# Nanobody design review: a PVC group PAS domain-containing protein

The target is a PAS domain-containing protein from the PVC group.

Target sequence: MKKNYSFQDAKAIILTLCDAAKAGQYDSRESFMAMVQKNPFIAVQGYNAYGKVFFWNQASVELYGYREDEAVNKDLFDLVIPEEMRKFARDATLMARKTLKMPEPSPCDLTHHEGHFITVFTGHLVFKWDDSSVPEFYCLDLPLITEQDELEKATSL

Starting nanobody, numbered sequentially along the chain: EVQLVESGGGLVQPGRSLTLSCAASGFDIDMNLMGWYRQAPGKQRELVAAIMARSTYYIDSVRGRFTISRDNAKNSIYLQMNSLRPEDTALYYCARLSQYSIRTGGYNYWGQGTQVTVSS

The two are predicted to dock like this:
């Protein structure tokens, strides 16, 4: 059963995982993927600095409507990023290739295979697993409850 | 806590220039999507310009006249407004936008606004 999250619950989950990654808890792709497998409700996409998808889990299939074979080897930004925002996403990712610094986790409006918008809480990670490897990029997404009341509560400080 | 403080508004004649500033605190603007919105009397608030990393976005009515920029050392963004027109009269708001979400403002953090009035 697909579950949407409150802003506070999604934020807590994604920030915990992203903070653990920044603190070095995942020292190999295998250790990171073990975490992904233990959390099958988190939609996870793996991509390179040019947006080519190499990983697309079942939660991503359910969230975005693309089967794994429709997403892998395709351009992530074309699949899920609204057209007017693609330039921002590509530029941030290309900069992160060198800096290894990604945008802070936040709410985000993304697109479904059928063309409608999906609101998620998203986190972004970049890993360079060893000195000879190229950076790998990951999004970790949880779908948000979209009711106006939840949205109004989420913007309160 | 997140705070955004705008400044630089005022009364100017058509064709003149203003620079708006927005000082951010409680977060690092570096990799966040930041922007300027405006609200004219009786109108809905509308996005004017946005910046993230080195990429920018402008609505058509200001393209070529307005320039958004950032200074990461001062944790600030700016809006240089040239060739001002009476239709640019509005309360201008600094915002931290939710990522990739210039279409909706539901999760934005907002400043208090700074008034720009363009009249002869």
């Amino acid at each position: 059963m697909k579950k949407n999250y409150s802003f506070q619950d999604a934020k807590a989950i994604i920030l915990t995982l992203c903070d653990a990654a920044k603190a070095g808890q995942y020292d190999s792709r295998e250790s990171f993927m073990a975490m992904v497998q233990k959390n099958p409700f988190i939609a996870v996409q793996g991509y390179n600095a040019y947006g080519k998808v190499f990983f697309w889990n079942q939660a991503s299939v359910e969230l975005y409507g693309y089967r794994e074979d429709e997403a892998v080897n395709k351009d992530l930004f074309d699949l899920v990023i609204p057209e007017e925002m693609r330039k921002f996403a590509r530029d941030a990712t290309l900069m992160a290739r060198k800096t290894l610094k990604m945008p802070e986790p936040s709410p985000c409006d993304l697109t479904h295979h059928e063309g409608h918008f999906i609101t998620v809480f998203t986190g972004h990670l970049v890993f360079k697993w060893d000195d000879s490897s190229v950076p790998e990029f990951y999004c970790l997404d949880l779908p948000l409850i979209t009711e106006q009341d939840e949205l109004e509560k989420a913007t309160s400080l | 806590e997140v705070q955004l403080v705008e400044s630089g508004g005022g009364l100017v004649q058509p064709g003149r220039s203003l620079t708006l500033s927005c000082a951010a605190s409680g977060f690092d603007i570096d990799m966040n999507l930041m922007g300027w919105y405006r609200q004219a009397p009786g109108k809905q608030r509308e996005l004017v310009a946005a910046i993230m990393a080195r990429s920018t976005y402008y609505i058509d009515s200001v393209r070529g006249r307005f320039t958004i920029s950032r200074d990461n050392a001062k944790n600030s963004i700016y809006l240089q407004m040239n060739s001002l027109r009476p239709e640019d009269t509005a309360l201008y708001y600094c915002a931290r936008l939710s990522q990739y979400s210039i279409r909706t403002g539901g999760y934005n953090y907002w400043g208090q606004g700074t008034q720009v009035t363009v009249s002869s």

All structures and outcomes here are computed predictions, not measurements.

## Trial 1: D28A+Y57F

In the starting design, D28 in CDR1 forms a salt bridge with target K101, and Y57 in CDR2 rests against target F88. With D28A+Y57F, the modelled interaction gets much weaker, so the starting sequence remains the working design. F57 keeps its contact, but A28 has no lasting partner. The missing salt bridge is the likelier cause, though the mutations are not tested separately.

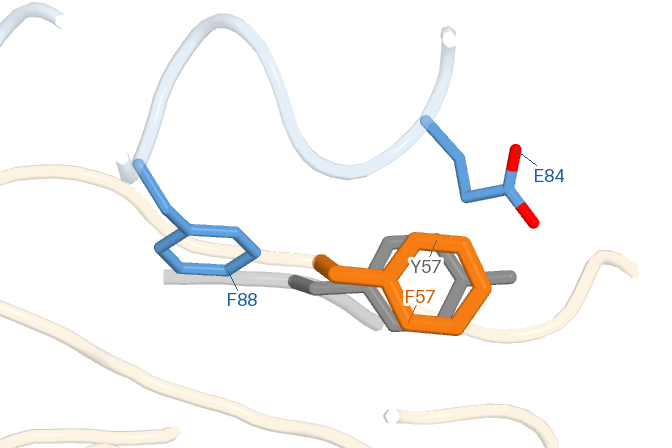
Y57F beside target E84 and F88, with the old side chain in gray, the new one in orange and target residues in blue. The close-ups each come from a single predicted structure, whose polar contacts are dashed; the text follows the consensus of the predictions, so the two can differ.

## Trial 2: S55M+S101D

S55 in CDR2 lies against target K87 and F88 and hydrogen-bonds to D91, while S101 in CDR3 touches target D109. S55M+S101D ranks far lower and is dropped. The variant cannot be placed reliably on the target, so its contacts are unknown. Methionine may be too large for the serine's polar site, aspartate may repel target D109, or both.

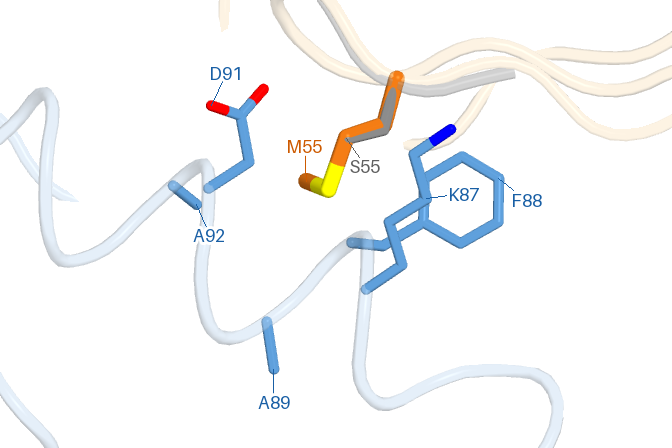
S55M, with the variant laid onto the earlier design's pose, near target K87, F88 and D91.

## Trial 3: S55I+Y57V

S55I+Y57V puts branched hydrophobic residues at two CDR2 positions that touch target F88, with S55 also meeting target K87 and D91. The pair is expected to hurt badly and is not kept. Again no dependable binding geometry emerges. Removal of the S55 hydroxyl beside target D91 is common to this trial and the previous one, which makes it a suspect, although each includes a second mutation.

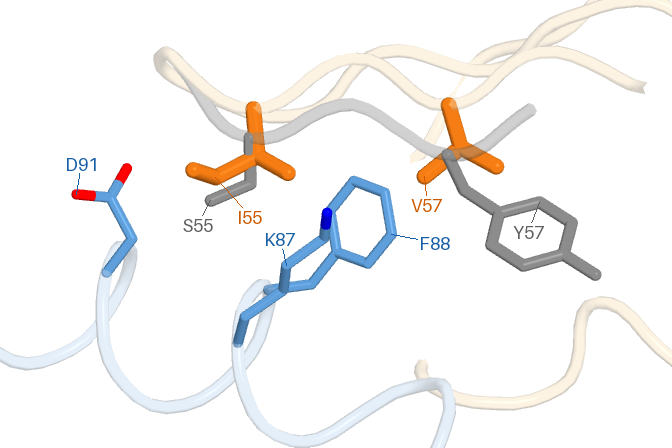
S55I+Y57V beside target K87, F88 and D91.

## Trial 4: S98A

S98A removes a hydroxyl from a CDR3 residue that sits against P107, on a strand of the target. The variant ranks higher and becomes the working design.

A98 still touches target P107. Its neighbour Q99 gains contact with target C108 and a backbone hydrogen bond with D109. Binder M31 also reaches target M102, while binder S55 loses target K87. A small nonpolar side chain probably lets CDR3 settle along the strand and extend its backbone pairing.

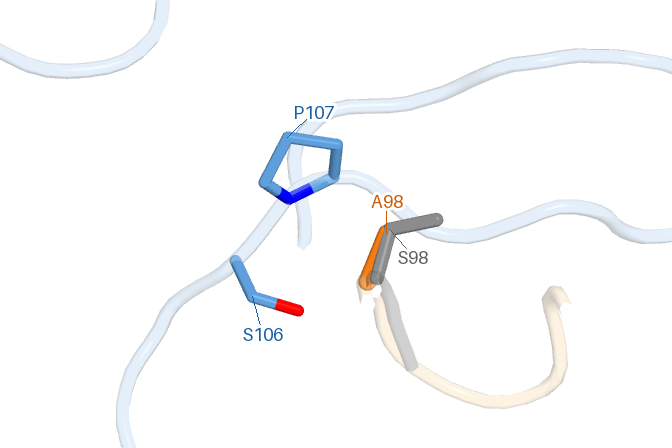
S98A next to target S106 and P107.

## Trial 5: N32A+G106E

N32 in CDR1 touches target E104, whereas G106 in CDR3 has no consistent partner. N32A+G106E is expected to help, and both mutations join S98A in the working design.

A32 gives up its contact, but E106 reaches target T146 and E147 and hydrogen-bonds to the E147 backbone. Among other shifts, binder Y100 trades target M85 for L110, and binder R103 loses a salt bridge with target E84. The new foothold may outweigh the cost of bringing two glutamates together, but neither mutation can be credited alone.

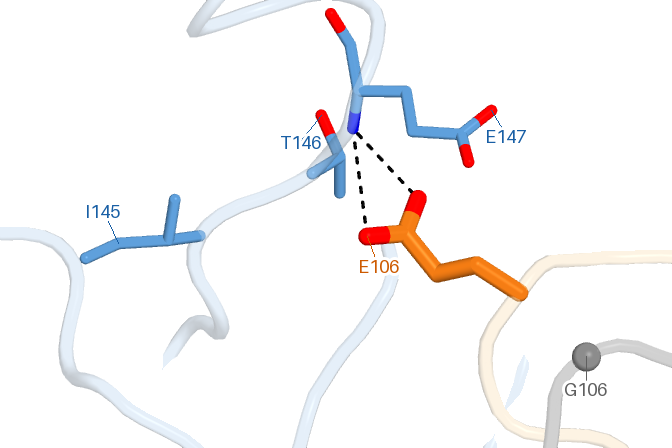
G106E alongside target I145, T146 and E147.

## Trial 6: Q99Y

Q99 in CDR3 touches target P103 and C108 and pairs its backbone with those of P107 and D109. Q99Y makes the modelled interaction much weaker, so glutamine stays. Tyrosine preserves these contacts and adds target H124, while binder A98 loses target C108 and binder M31 loses target M95. The ring may crowd the site, but the contacts do not explain so large a drop.

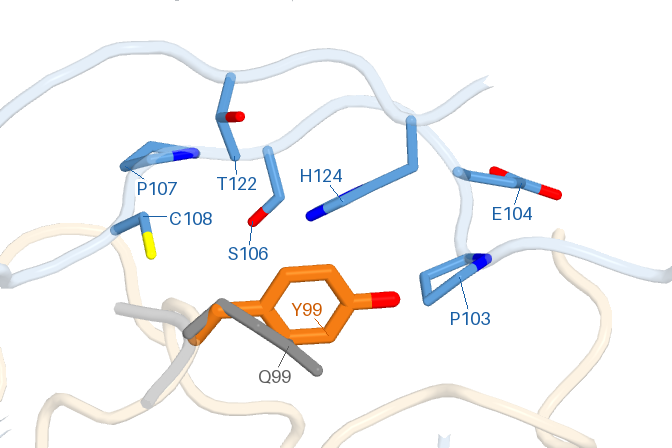
Q99Y among target residues including P103, P107, C108 and H124.

## Trial 7: L33I+A98R

L33 in CDR1 meets target M85 and F88, and binder A98 lies along target P107, C108 and D109. L33I+A98R ranks far below the working design and is set aside. R98 keeps the strand contacts and adds a salt bridge with target D109, while I33 loses target F88. Either arginine's bulk or isoleucine's different shape could cost more than the charge pair returns.

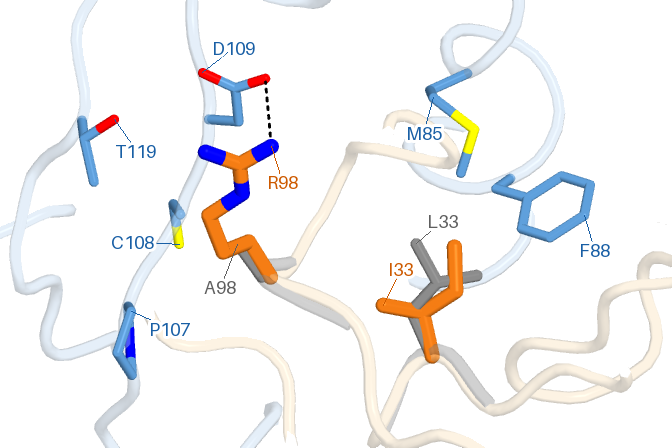
L33I+A98R with target M85, F88, P107, C108 and D109.

## Trial 8: I102S

I102S places a small polar residue in CDR3 where isoleucine leans on target E84. This is expected to hurt considerably, and the working design is unchanged. S102 only grazes target E84 and M85, and in CDR1, D30 and M31 lose packing against target K101 and M95, respectively. Serine may have too little bulk to support this part of the loop.

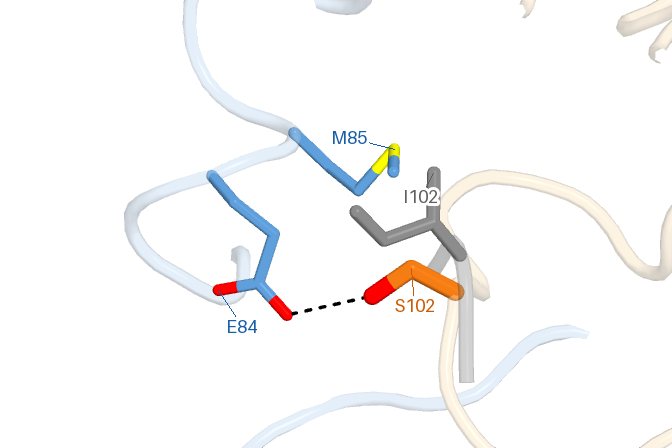
I102S near target E84 and M85.

## Trial 9: Y57L+I102T

Binder Y57 rests on target F88, and binder I102 on target E84. With Y57L+I102T, the modelled interaction gets stronger, and both mutations are carried forward.

L57 maintains the contact with target F88, so that contact needs no aromatic ring on the binder. T102 hydrogen-bonds to target E84. Threonine plausibly suits the site because it offers a hydroxyl while keeping the branching that serine lacks, though the gain could come from either mutation.

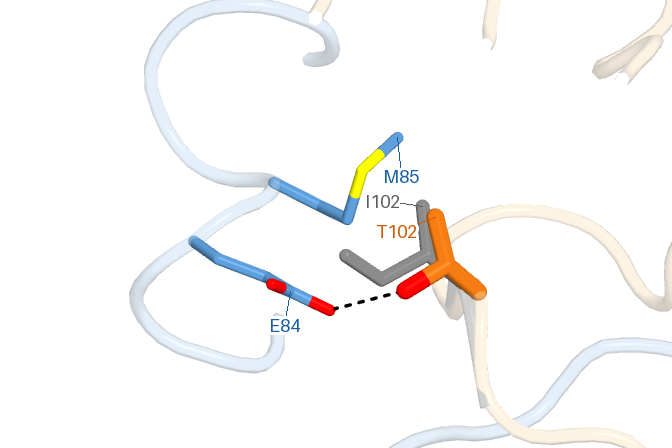
I102T near target E84 and M85.

## Trial 10: A98V

A98V enlarges the binder residue lying along target P107, C108 and D109. It ranks lower, and alanine is retained. Valine touches the same residues, but binder Q99 loses target P103 and binder Y100 loses its hydrogen bond to target H124. The extra bulk seems to displace its neighbours, consistent with a site that has little spare room.

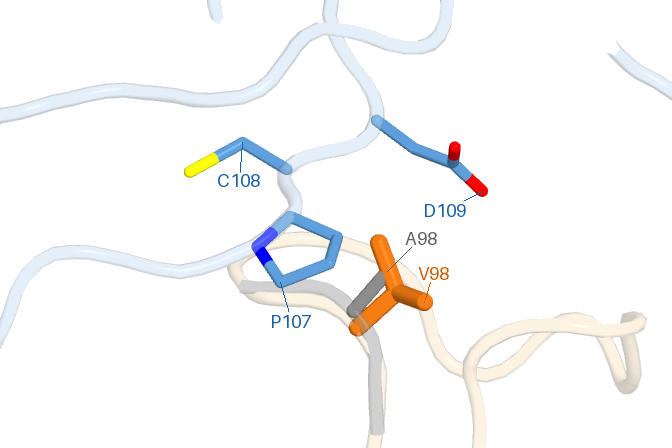
A98V against target P107, C108 and D109.

## Trial 11: Y100K+R103Q

Y100 in CDR3 nestles among target I81, A89, C108, L110 and H124, hydrogen-bonding to the histidine. Binder R103 forms a salt bridge with target D109 and touches F117. Y100K+R103Q is expected to hurt severely and is rejected. The prediction settles on no trustworthy arrangement of the complex. Putting a charge in a largely hydrophobic pocket and removing a salt bridge are both plausible causes.

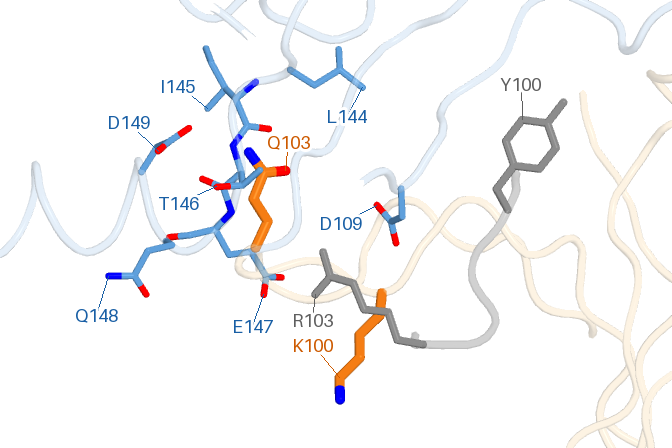
Y100K+R103Q, with the variant laid onto the earlier design's pose, shown with target D109 and L144 through D149.

## Trial 12: Y100L+S101R

Y100L+S101R replaces the same pocket-filling tyrosine and the adjacent serine, which touches target D109. The modelled interaction gets weaker, and neither mutation is kept.

The binder shifts on the target. L100 now meets target E84, M85 and F88, R101 only brushes target E84 and D109, and binder A98 loses target C108 and D109. Leucine may be unable to anchor the loop as tyrosine does, although the arginine could also drive the movement.

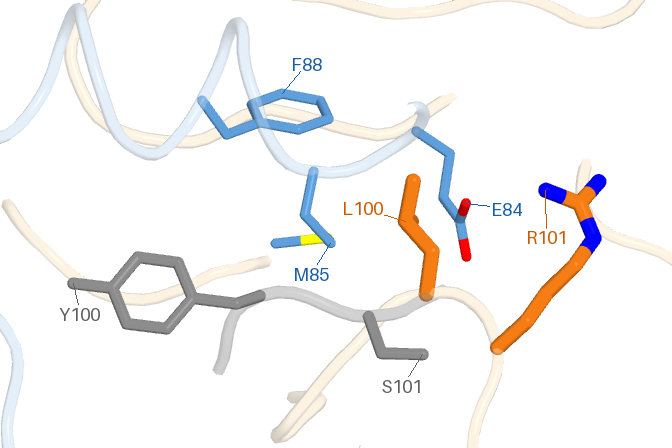
Y100L+S101R, with the old binder laid onto the new pose, beside target E84, M85 and F88.

## Trial 13: L33I

L33I is now made alone, at a binder position that touches target M85 in the working design. It ranks far lower, so leucine stays. I33 reaches both M85 and F88 on the target, and CDR2 gains some packing, but target K101 loses its salt bridge with binder D28 and its packing with binder D30. Branching nearer the backbone may disturb CDR1. This mutation could also account for much of the drop in trial 7, leaving the effect of A98R uncertain.

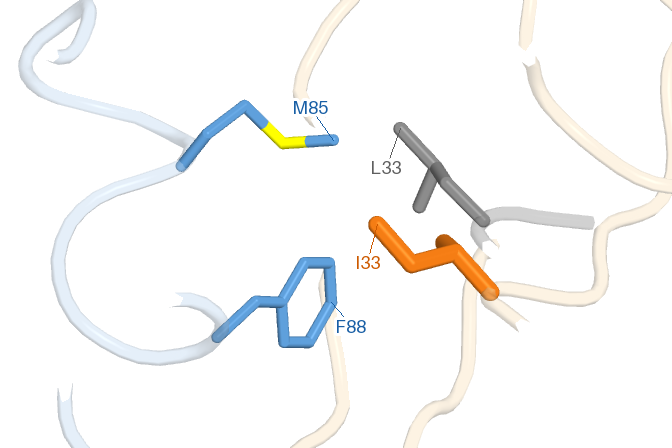
L33I beside target M85 and F88.

## Trial 14: T56M+Y107F

T56 in CDR2 makes only glancing contact with target F88. Y107 in CDR3 sits against target F7, P107, T119 and L144 and hydrogen-bonds to the I145 backbone. T56M+Y107F ranks about level with the working design and is not adopted. M56 remains peripheral, and F107 keeps the packing without the hydrogen bond. The ring probably matters more than its hydroxyl, unless the mutations offset each other.

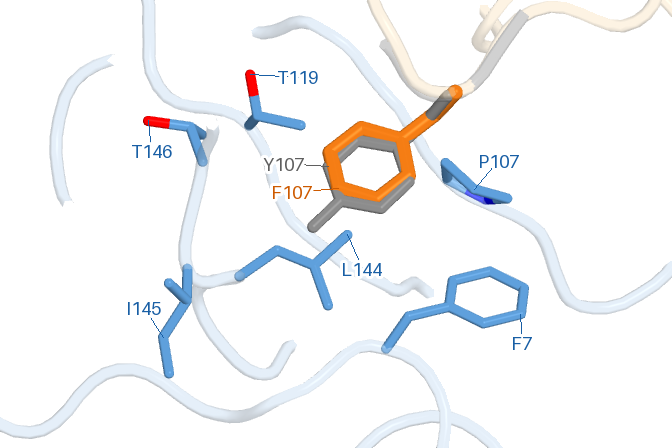
Y107F among target F7, P107, T119, L144 and I145.

## Trial 15: R54K

R54K exchanges one long, positive side chain for another where CDR2 touches target M95. The modelled interaction is essentially unchanged, and the working design keeps arginine. Lysine makes the same contact, which suggests that the methionine is served by the hydrocarbon stretch common to both residues.

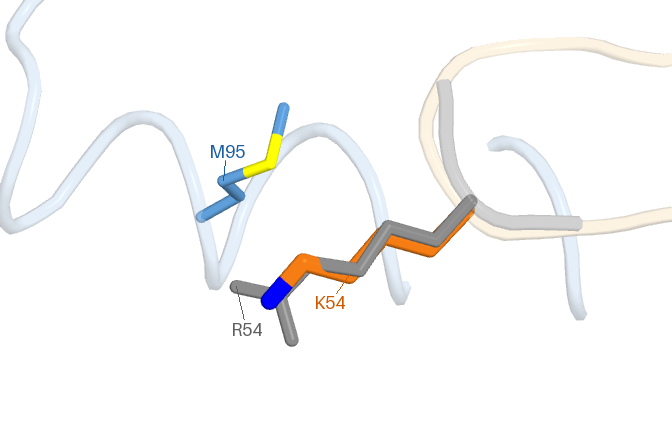
R54K next to target M95.

## Trial 16: D28T+Q99L

Binder D28 forms a salt bridge with target K101 and a backbone hydrogen bond to the like-charged E104. Binder Q99 touches target P103 and C108 while pairing with the strand. D28T+Q99L is expected to hurt and is discarded.

T28 hydrogen-bonds to target E104 but lacks the salt bridge. L99 keeps the backbone pairing and target C108, yet loses P103. Either loss may be responsible, with the missing charge pair echoing trial 1.

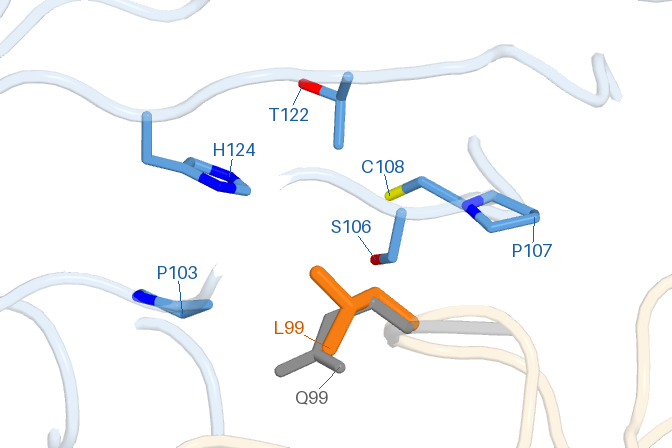
Q99L among target residues including P103, P107, C108 and H124.

## Trial 17: D30E

D30E lengthens a CDR1 acid that lies against target K101 and forms a salt bridge with it. The ranking hardly moves, and aspartate stays. E30 preserves the salt bridge and now leans on target M95, while binder A53 picks up target A92 and M95. Charge appears to matter more here than exact length.

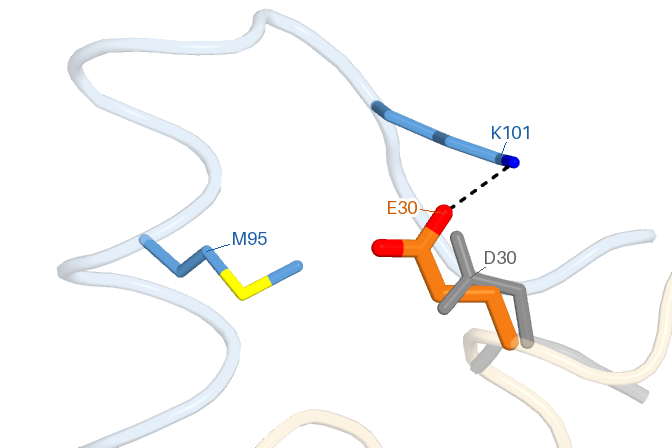
D30E with target M95 and K101.

## The final design

The best design overall is the one from trial 9, carrying N32A+Y57L+S98A+I102T+G106E. It ranks far higher than the starting nanobody, and its interface is predicted with confidence.

Final sequence: EVQLVESGGGLVQPGRSLTLSCAASGFDIDMALMGWYRQAPGKQRELVAAIMARSTLYIDSVRGRFTISRDNAKNSIYLQMNSLRPEDTALYYCARLAQYSTRTGEYNYWGQGTQVTVSS

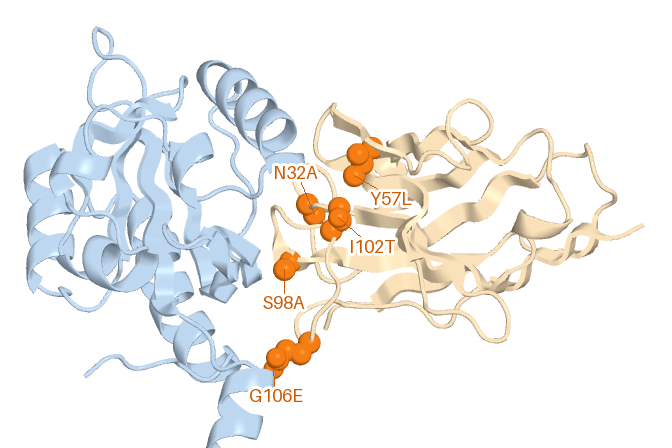
The whole final complex, with the target in pale blue, the binder in pale orange and side chains that differ from the start as orange spheres.

## What this target wants from a binder

The predictions favor a CDR3 that runs closely along the target strand from P107 to D109. Small, nonpolar A98 is the only improvement isolated by a single mutation. Beside it, Q99 supplies backbone pairing and Y100 fills the pocket lined by target I81, A89, C108, L110 and H124. The favored loop also has T102 hydrogen-bonding to target E84, positive R103 at target D109 and E106 reaching the target E147 backbone, although the evidence for these residues and Y100 comes from paired mutations. At binder position 107, either tyrosine or phenylalanine appears to serve.

Outside CDR3, the predictions favor acidic residues at binder positions 28 and 30 facing target K101, leucine at 33, and a small hydrogen-bonding residue at 55 facing target D91. Hydrophobic M52 and L57 cover target F88. Binder position 30 accepts either acid, and 54 accepts arginine or lysine.

The clearest changes to avoid are L33I, Q99Y and I102S, each expected to hurt greatly on its own, followed by A98V. Replacing binder D28, S55 or Y100 also accompanies a lower rank in every pair tried. An added contact is not enough to justify a mutation, since several variants gain one while the modelled interaction gets weaker.